User: The target is a bacterial cytoplasmic protein.

Target sequence: MSGPILSVKFFQTEAGNEPVRDILRDLPPEDRKIIGTDIKEVQFGWPLGMPLVRKIEKDLWEVRSHLERRIFRVLYTVVDNQMVLLHAFIKKSQGTPRHDLEIARTRKNKL

Starting minibinder: MSDLEKFKEKALKEYLKQKGNKDLEQIKALFNTLIDKSEAIFFISMFIDMTEEELEKAYEESV

This is the structural model for those sequences.
């Protein structure tokens, strides 16, 4: 089996925090396993699209993980074959909220 | 073999024990991309029924 097309990396703030890692750590173990499997599928199948991945804009995509009662979103970019996890949140409405988009864009622009 | 490589071999054996051959070659290839101890422990915890604390202890035993 060939290795994955993408490696995976957490965005790290200037203070050394990894916001996506912290969000994932606070989830129930079963939810983390679903999200981990979905990230793995992106890593091995890149590039891909709906239903697992939605392209938001140039250099910005989201992984859409179906948890038991909610849809979890991980916004990411790809740099030098690295899937850089920028931001994560629970979907409350259709589309990606402007607030979450701005967080991801700001972090992407710091790469 | 480095401590991280020894740990990854142990983690892969644990994956085999818990999950059997399901996606084994893919998981092996995935684990091989993990080069940072902290990230490896976290990402491996998403595929094996072990907490980060349990994996940290397993890493220390790989020396």
């Amino acid at each position: 089996m060939s290795g994955p097309i993408l490696s995976v990396k957490f965005f790290q703030t200037e203070a050394g925090n990894e916001p996506v890692r912290d969000i994932l750590r606070d989830l129930p173990p079963e939810d983390r396993k679903i999200i981990g499997t979905d990230i793995k599928e992106v890593q091995f199948g890149w590039p891909l699209g709906m239903p697992l991945v939605r392209k938001i804009e140039k250099d910005l995509w989201e992984v859409r993980s179906h948890l038991e009662r909610r849809i979890f979103r991980v916004l990411y970019t790809v740099v030098d074959n690295q899937m850089v996890l920028l931001h994560a949140f629970i979907k409350k409405s259709q589309g990606t909220p402007r607030h979450d988009l701005e967080i991801a864009r700001t972090r992407k622009n710091k790469l | 073999m480095s401590d991280l490589e020894k740990f990854k071999e142990k983690a892969l054996k644990e994956y085999l024990k818990q999950k059997g051959n399901k996606d084994l070659e893919q998981i092996k290839a995935l684990f091989n991309t993990l080069i940072d101890k902290s990230e490896a422990i976290f990402f491996i915890s998403m595929f094996i029924d072990m907490t980060e604390e349990e994996l940290e202890k397993a890493y220390e035993e790989s020396v």

All structures and binding effects here are computed by a model, not measured. What happens with binder mutations E to W at position 25 and S to E at position 38?

Model: This candidate underperforms the starting design in silico. Binder W25 settles against target F44, but E38 gives up the hydrogen bonds that S38 makes to target R21. Despite its complementary charge, glutamate only grazes that arginine.

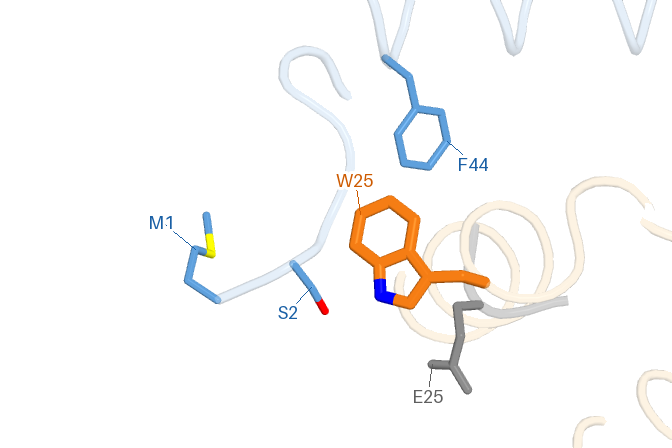
E to W at position 25 is shown near target M1, S2 and F44, with the old side chain gray, the new one orange and target residues blue. Dashes in these pictures mark polar contacts in a single prediction; only those that persist from model to model count as bonds in the text.

User: What about D to G at position 23 and F to I at position 42?

Model: The pair is predicted to be deleterious. In the binder's third helix, F42 lies against target F10, R21, L24 and R25, whereas isoleucine reaches only F10. Binder D23 merely brushes target K40, so losing the broad ring is the likelier cause.

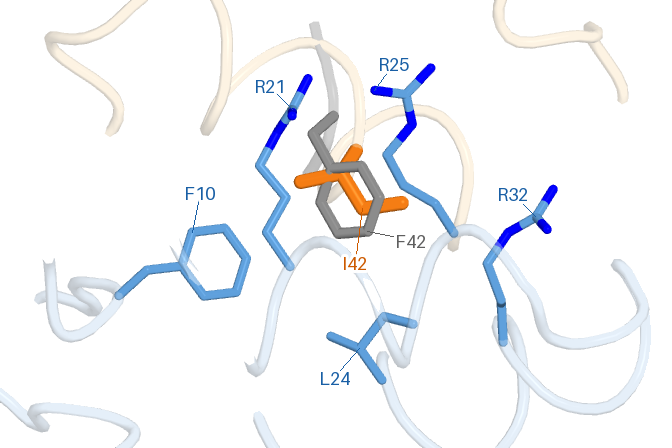
F to I at position 42 is shown with target F10, R21, L24 and R25.

User: And E to N at position 39 with F to Q at position 47?

Model: This candidate far outperforms the start in silico and becomes the incumbent, carrying both mutations forward. Binder E39 sits near the similarly charged target E18; neutral N39 removes that likely repulsion and hydrogen-bonds to target R21. Binder Q47 replaces packing against target G36 and K40 with a hydrogen bond to the G36 backbone. Either or both could explain the gain.

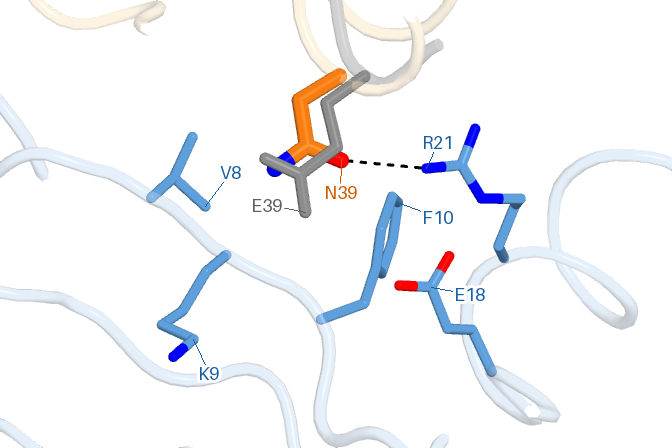
E to N at position 39 is shown with target F10, E18 and R21.

User: How do S to E at position 38 and I to L at position 48 fare?

Model: They are predicted to be strongly deleterious. Binder E38 again forfeits serine's hydrogen bonds to target R21, and N39 loses its own. Binder loop position 48 sheds only a glancing contact with target K33, so a poor fit for the longer glutamate seems more plausible.

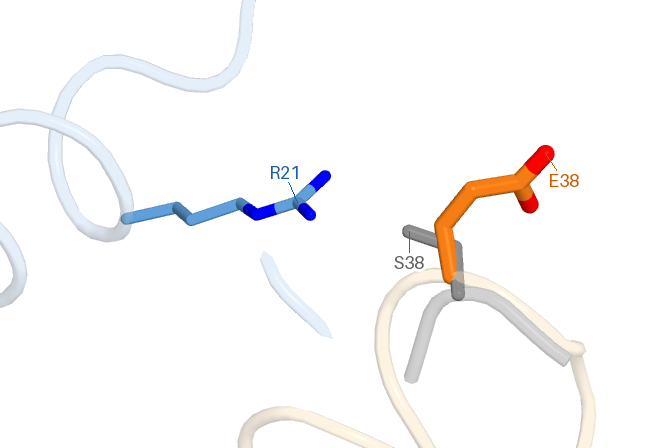
S to E at position 38 is shown beside target R21.

User: What about L to S at position 30 and F to S at position 42?

Model: The candidate falls far below the incumbent in silico. Binder S30, in the second helix, still meets target K40 and F44, while S42 no longer reaches target L24 or R25. New hydrogen bonds form as others break, apparently without making up for the lost nonpolar surface.

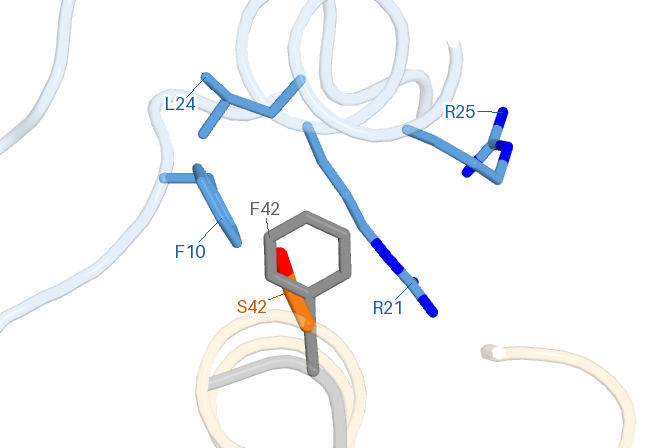
F to S at position 42 is shown with target F10, R21, L24 and R25.

User: And Q to W at position 26 with T to Y at position 33?

Model: A strongly deleterious effect is predicted. Binder Q26 hydrogen-bonds to target K40 and rests on F44, while binder T33 lies against target I5 and S7. Two bulky rings may crowd the second helix's contact face, but the candidate cannot be placed reliably enough to tell.

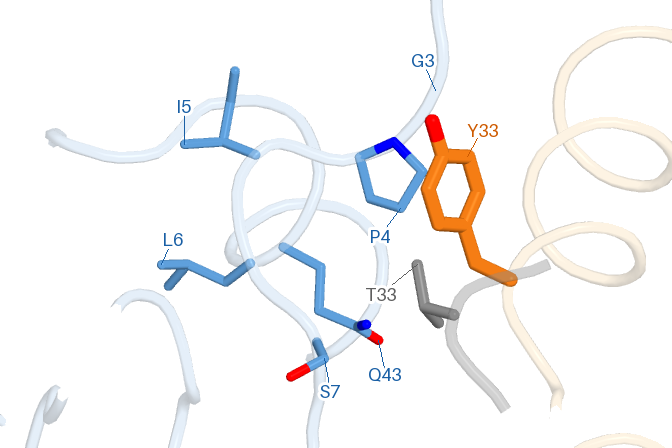
T to Y at position 33 is shown with target I5, L6, S7 and Q43.

User: What follows from I to F at position 27 and D to V at position 49?

Model: This candidate underperforms by a wide margin in silico. Binder V49 touches target P29, E30 and K33 but cannot keep aspartate's salt bridge to K33, and binder F27 finds no lasting partner. The binder also shifts, losing the bonds from S38 to target R21, so the cost may be spread across the interface.

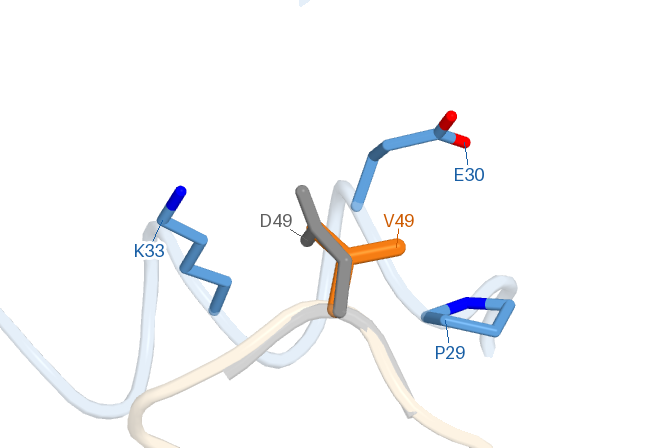
D to V at position 49 is shown near target P29, E30 and K33, with the old binder overlaid on the new pose.

User: How about F to Q at position 43 and M to F at position 46?

Model: Together they are predicted to be highly deleterious. Binder F43 covers a hydrophobic patch of target V8, F10 and L85, while M46 lies against target R32 and G36. Glutamine may suit the patch poorly, or the new ring may crowd the target helix, but the modelled arrangement is too uncertain to say.

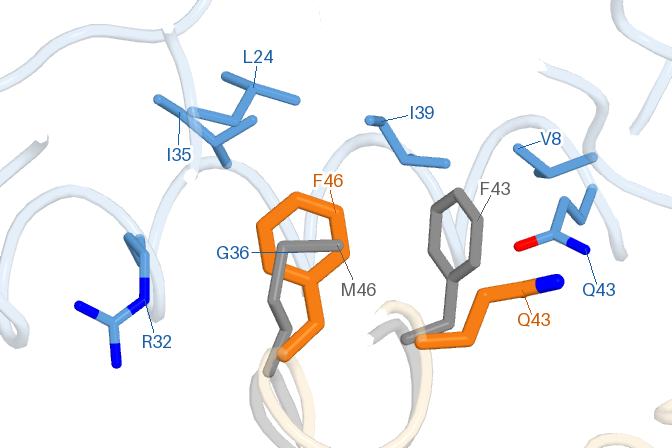
M to F at position 46 and F to Q at position 43 are shown with target V8, R32 and G36.

User: And Q to F at position 26 with I to Q at position 48?

Model: In silico, the pair greatly underperforms the incumbent. Phenylalanine cannot reproduce the hydrogen bond from binder Q26 to target K40, while binder I48 has little contact to lose. No dependable placement emerges, leaving the new contacts unknown.

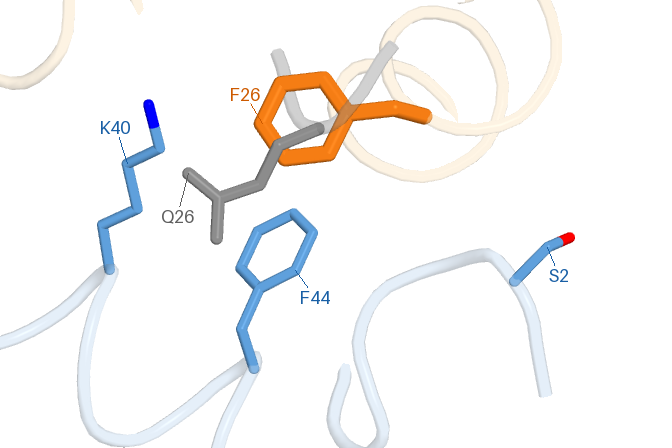
Q to F at position 26 is shown with target S2, K40 and F44.

User: What do L to A at position 30 and F to M at position 43 do?

Model: The prediction is strongly deleterious. Alanine shortens the side chain facing target K40 and F44, and methionine replaces the ring over target V8, F10 and L85. Both patches may lose packing, though there is no trustworthy complex to confirm it.

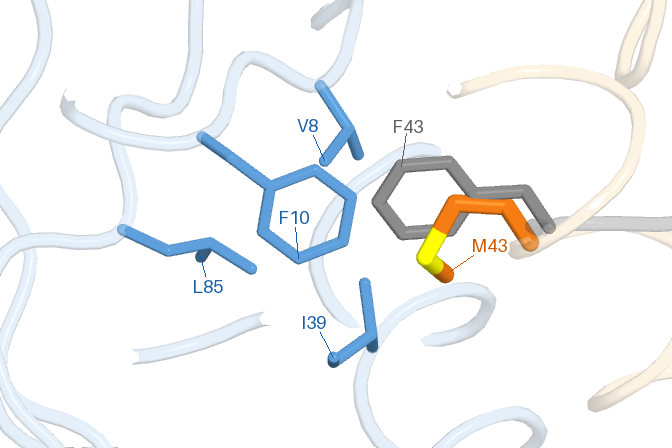
F to M at position 43 is shown with target V8, F10, I39 and L85.

User: What about M to F at position 46 and I to P at position 48?

Model: This candidate underperforms severely in silico, and its position on the target is unresolved. A rigid ring again replaces the flexible methionine beside target R32 and G36, while proline restricts the binder's loop. Either could disturb the fit.

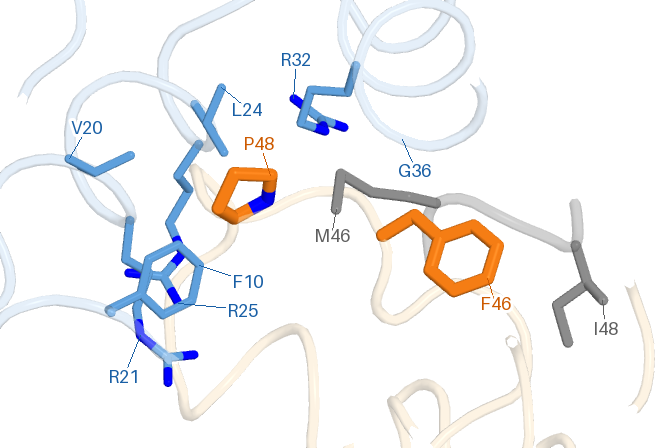
M to F at position 46 and I to P at position 48 are overlaid on the earlier design's pose, near target L24, R32 and G36.

User: And Q to L at position 26 with S to A at position 45?

Model: These are predicted to be very deleterious, with no reliable binding geometry. Binder S45 only skims target K33, whereas Q26 engages target K40 and F44. Candidates with tryptophan, phenylalanine or leucine at 26 all fare alike, suggesting a preference for polarity, although each carries a second mutation.

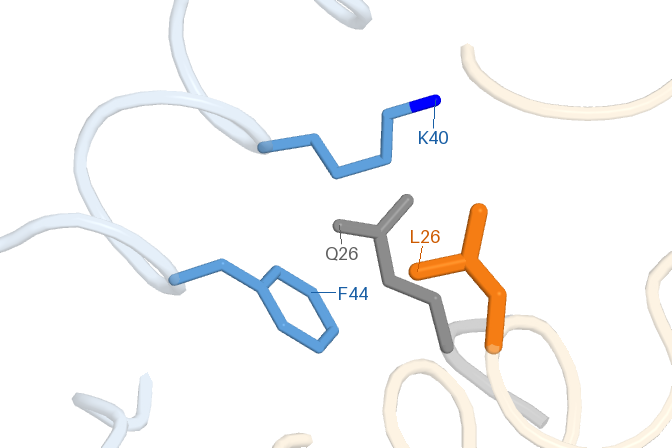
Q to L at position 26 is shown with target K40 and F44.

User: How do Q to E at position 26 and F to P at position 42 compare?

Model: They fall well short of the incumbent in silico. Binder E26 forms a salt bridge with target K40 and stays against F44, which looks reasonable. Binder P42, however, loses target L24 and R25 and may distort the third helix, making it the likelier liability.

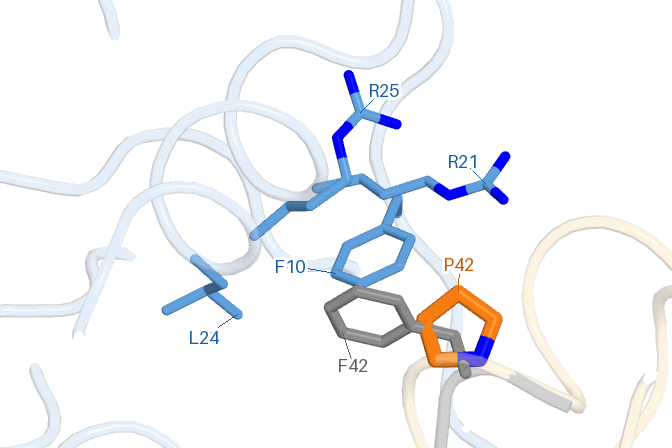
F to P at position 42 is shown with target F10, R21, L24 and R25.

User: What about L to E at position 30 and I to H at position 48?

Model: The combination is predicted to be strongly deleterious. Binder E30 still touches target K40 and F44, but its neighbor Q26 loses both, and binder H48 has no stable contact. A charge beside the target's aromatic ring may be a poor substitute for leucine.

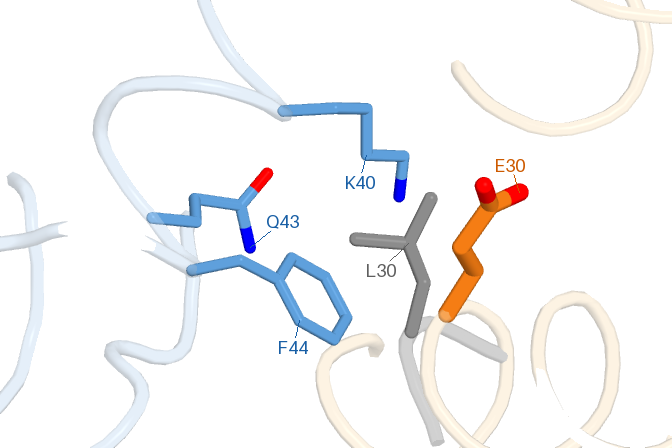
L to E at position 30 is shown with target K40, Q43 and F44.

User: And I to T at position 27 with M to S at position 46?

Model: This candidate outperforms the incumbent in silico and replaces it, so both mutations stay. Binder T27 drops a faint contact with target K40, and S46 keeps target R32 while releasing G36. The binder shifts: its T33 gains packing with target L6 and a hydrogen bond to target Q43, and its I35 meets target S7. Meanwhile, binder Q26 and N39 lose their hydrogen bonds to target K40 and R21. Smaller side chains may permit a better overall seating, though neither mutation is tested alone.

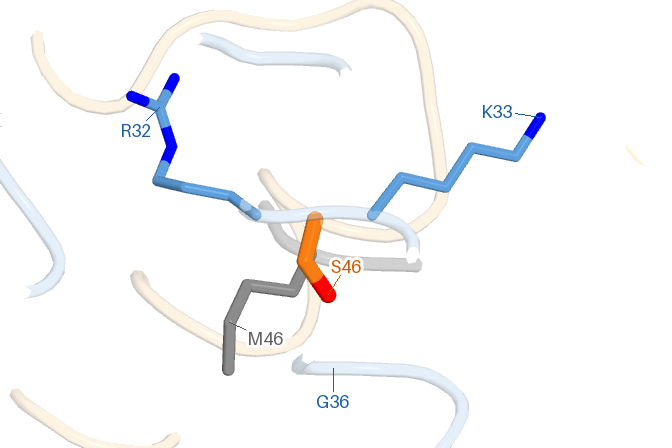
M to S at position 46 is shown with target R32, K33 and G36.

User: What happens with F to Q at position 43 and Q to F at position 47?

Model: They greatly underperform the new incumbent in silico. Binder position 43 trades packing against target K40 for contact with target V8 and a hydrogen bond to target Q43. Binder F47 takes up target K40 but loses glutamine's hydrogen bond to target T37. The ring and amide apparently are not interchangeable.

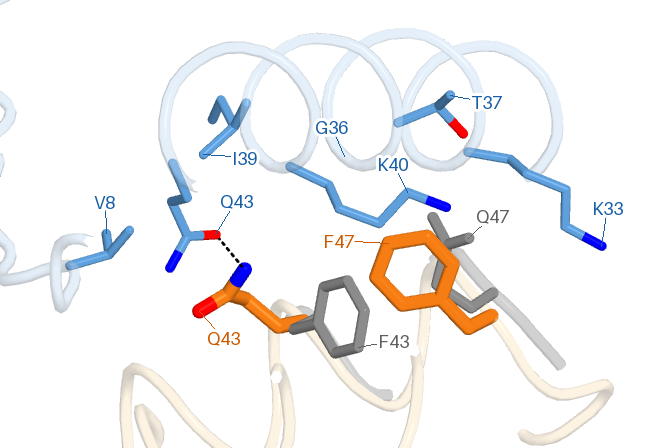
Q to F at position 47 and F to Q at position 43 are shown with target V8, T37, K40 and Q43.

User: How about T to Q at position 33 and N to V at position 39?

Model: The predicted effect is highly deleterious. Binder Q33 touches target P4 and bonds to its backbone, abandoning threonine's contacts with target I5, L6, S7 and Q43. Binder position 39 moves from target V8 to K9 and F10, while binder I35 loses target S7 and K9. A disrupted fit along this strand may outweigh the new contacts.

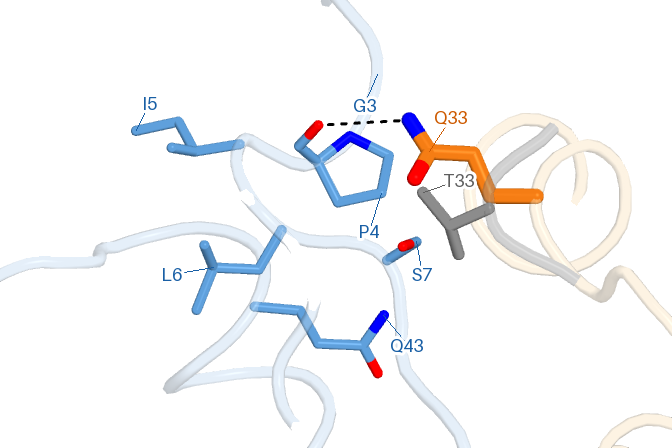
T to Q at position 33 is shown with target P4, I5, L6, S7 and Q43.

User: Which design is best overall, and what does this target want from a binder?

Model: The best combines I to T at position 27, E to N at position 39, M to S at position 46 and F to Q at position 47. It far outperforms the start in silico, with a confidently predicted interface.

Final sequence: MSDLEKFKEKALKEYLKQKGNKDLEQTKALFNTLIDKSNAIFFISSQIDMTEEELEKAYEESV

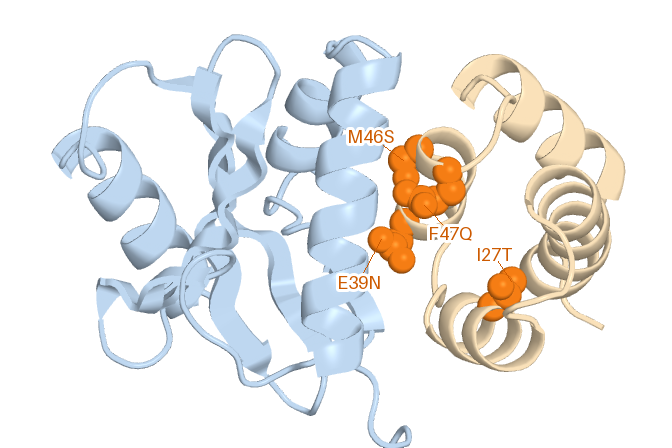
The whole final complex is shown with the target pale blue, the binder pale orange and side chains that differ from the start as orange spheres.

The predictions favor hydrophobic anchors on two binder helices: L30 against target K40 and F44, F42 against target F10, L24 and G36, and F43 against target K40.

Around these, they favor polar side chains. Binder Q26 rests on target F44, T33 fits along target I5 to S7, and S38 hydrogen-bonds to target E18. Neutral binder N39 meets target V8, small S46 meets target R32, and Q47 bonds to target T37. Binder acids add salt bridges, from D36 to target K9 and from E52 to target R21 and R25.

The predictions disfavor shrinking the anchors or making them polar, along with hydrophobic residues at binder position 26, larger ones at 33, glutamate at 38 or 39, and phenylalanine at 46 or 47. Because every candidate changes two residues, each of these preferences remains an inference.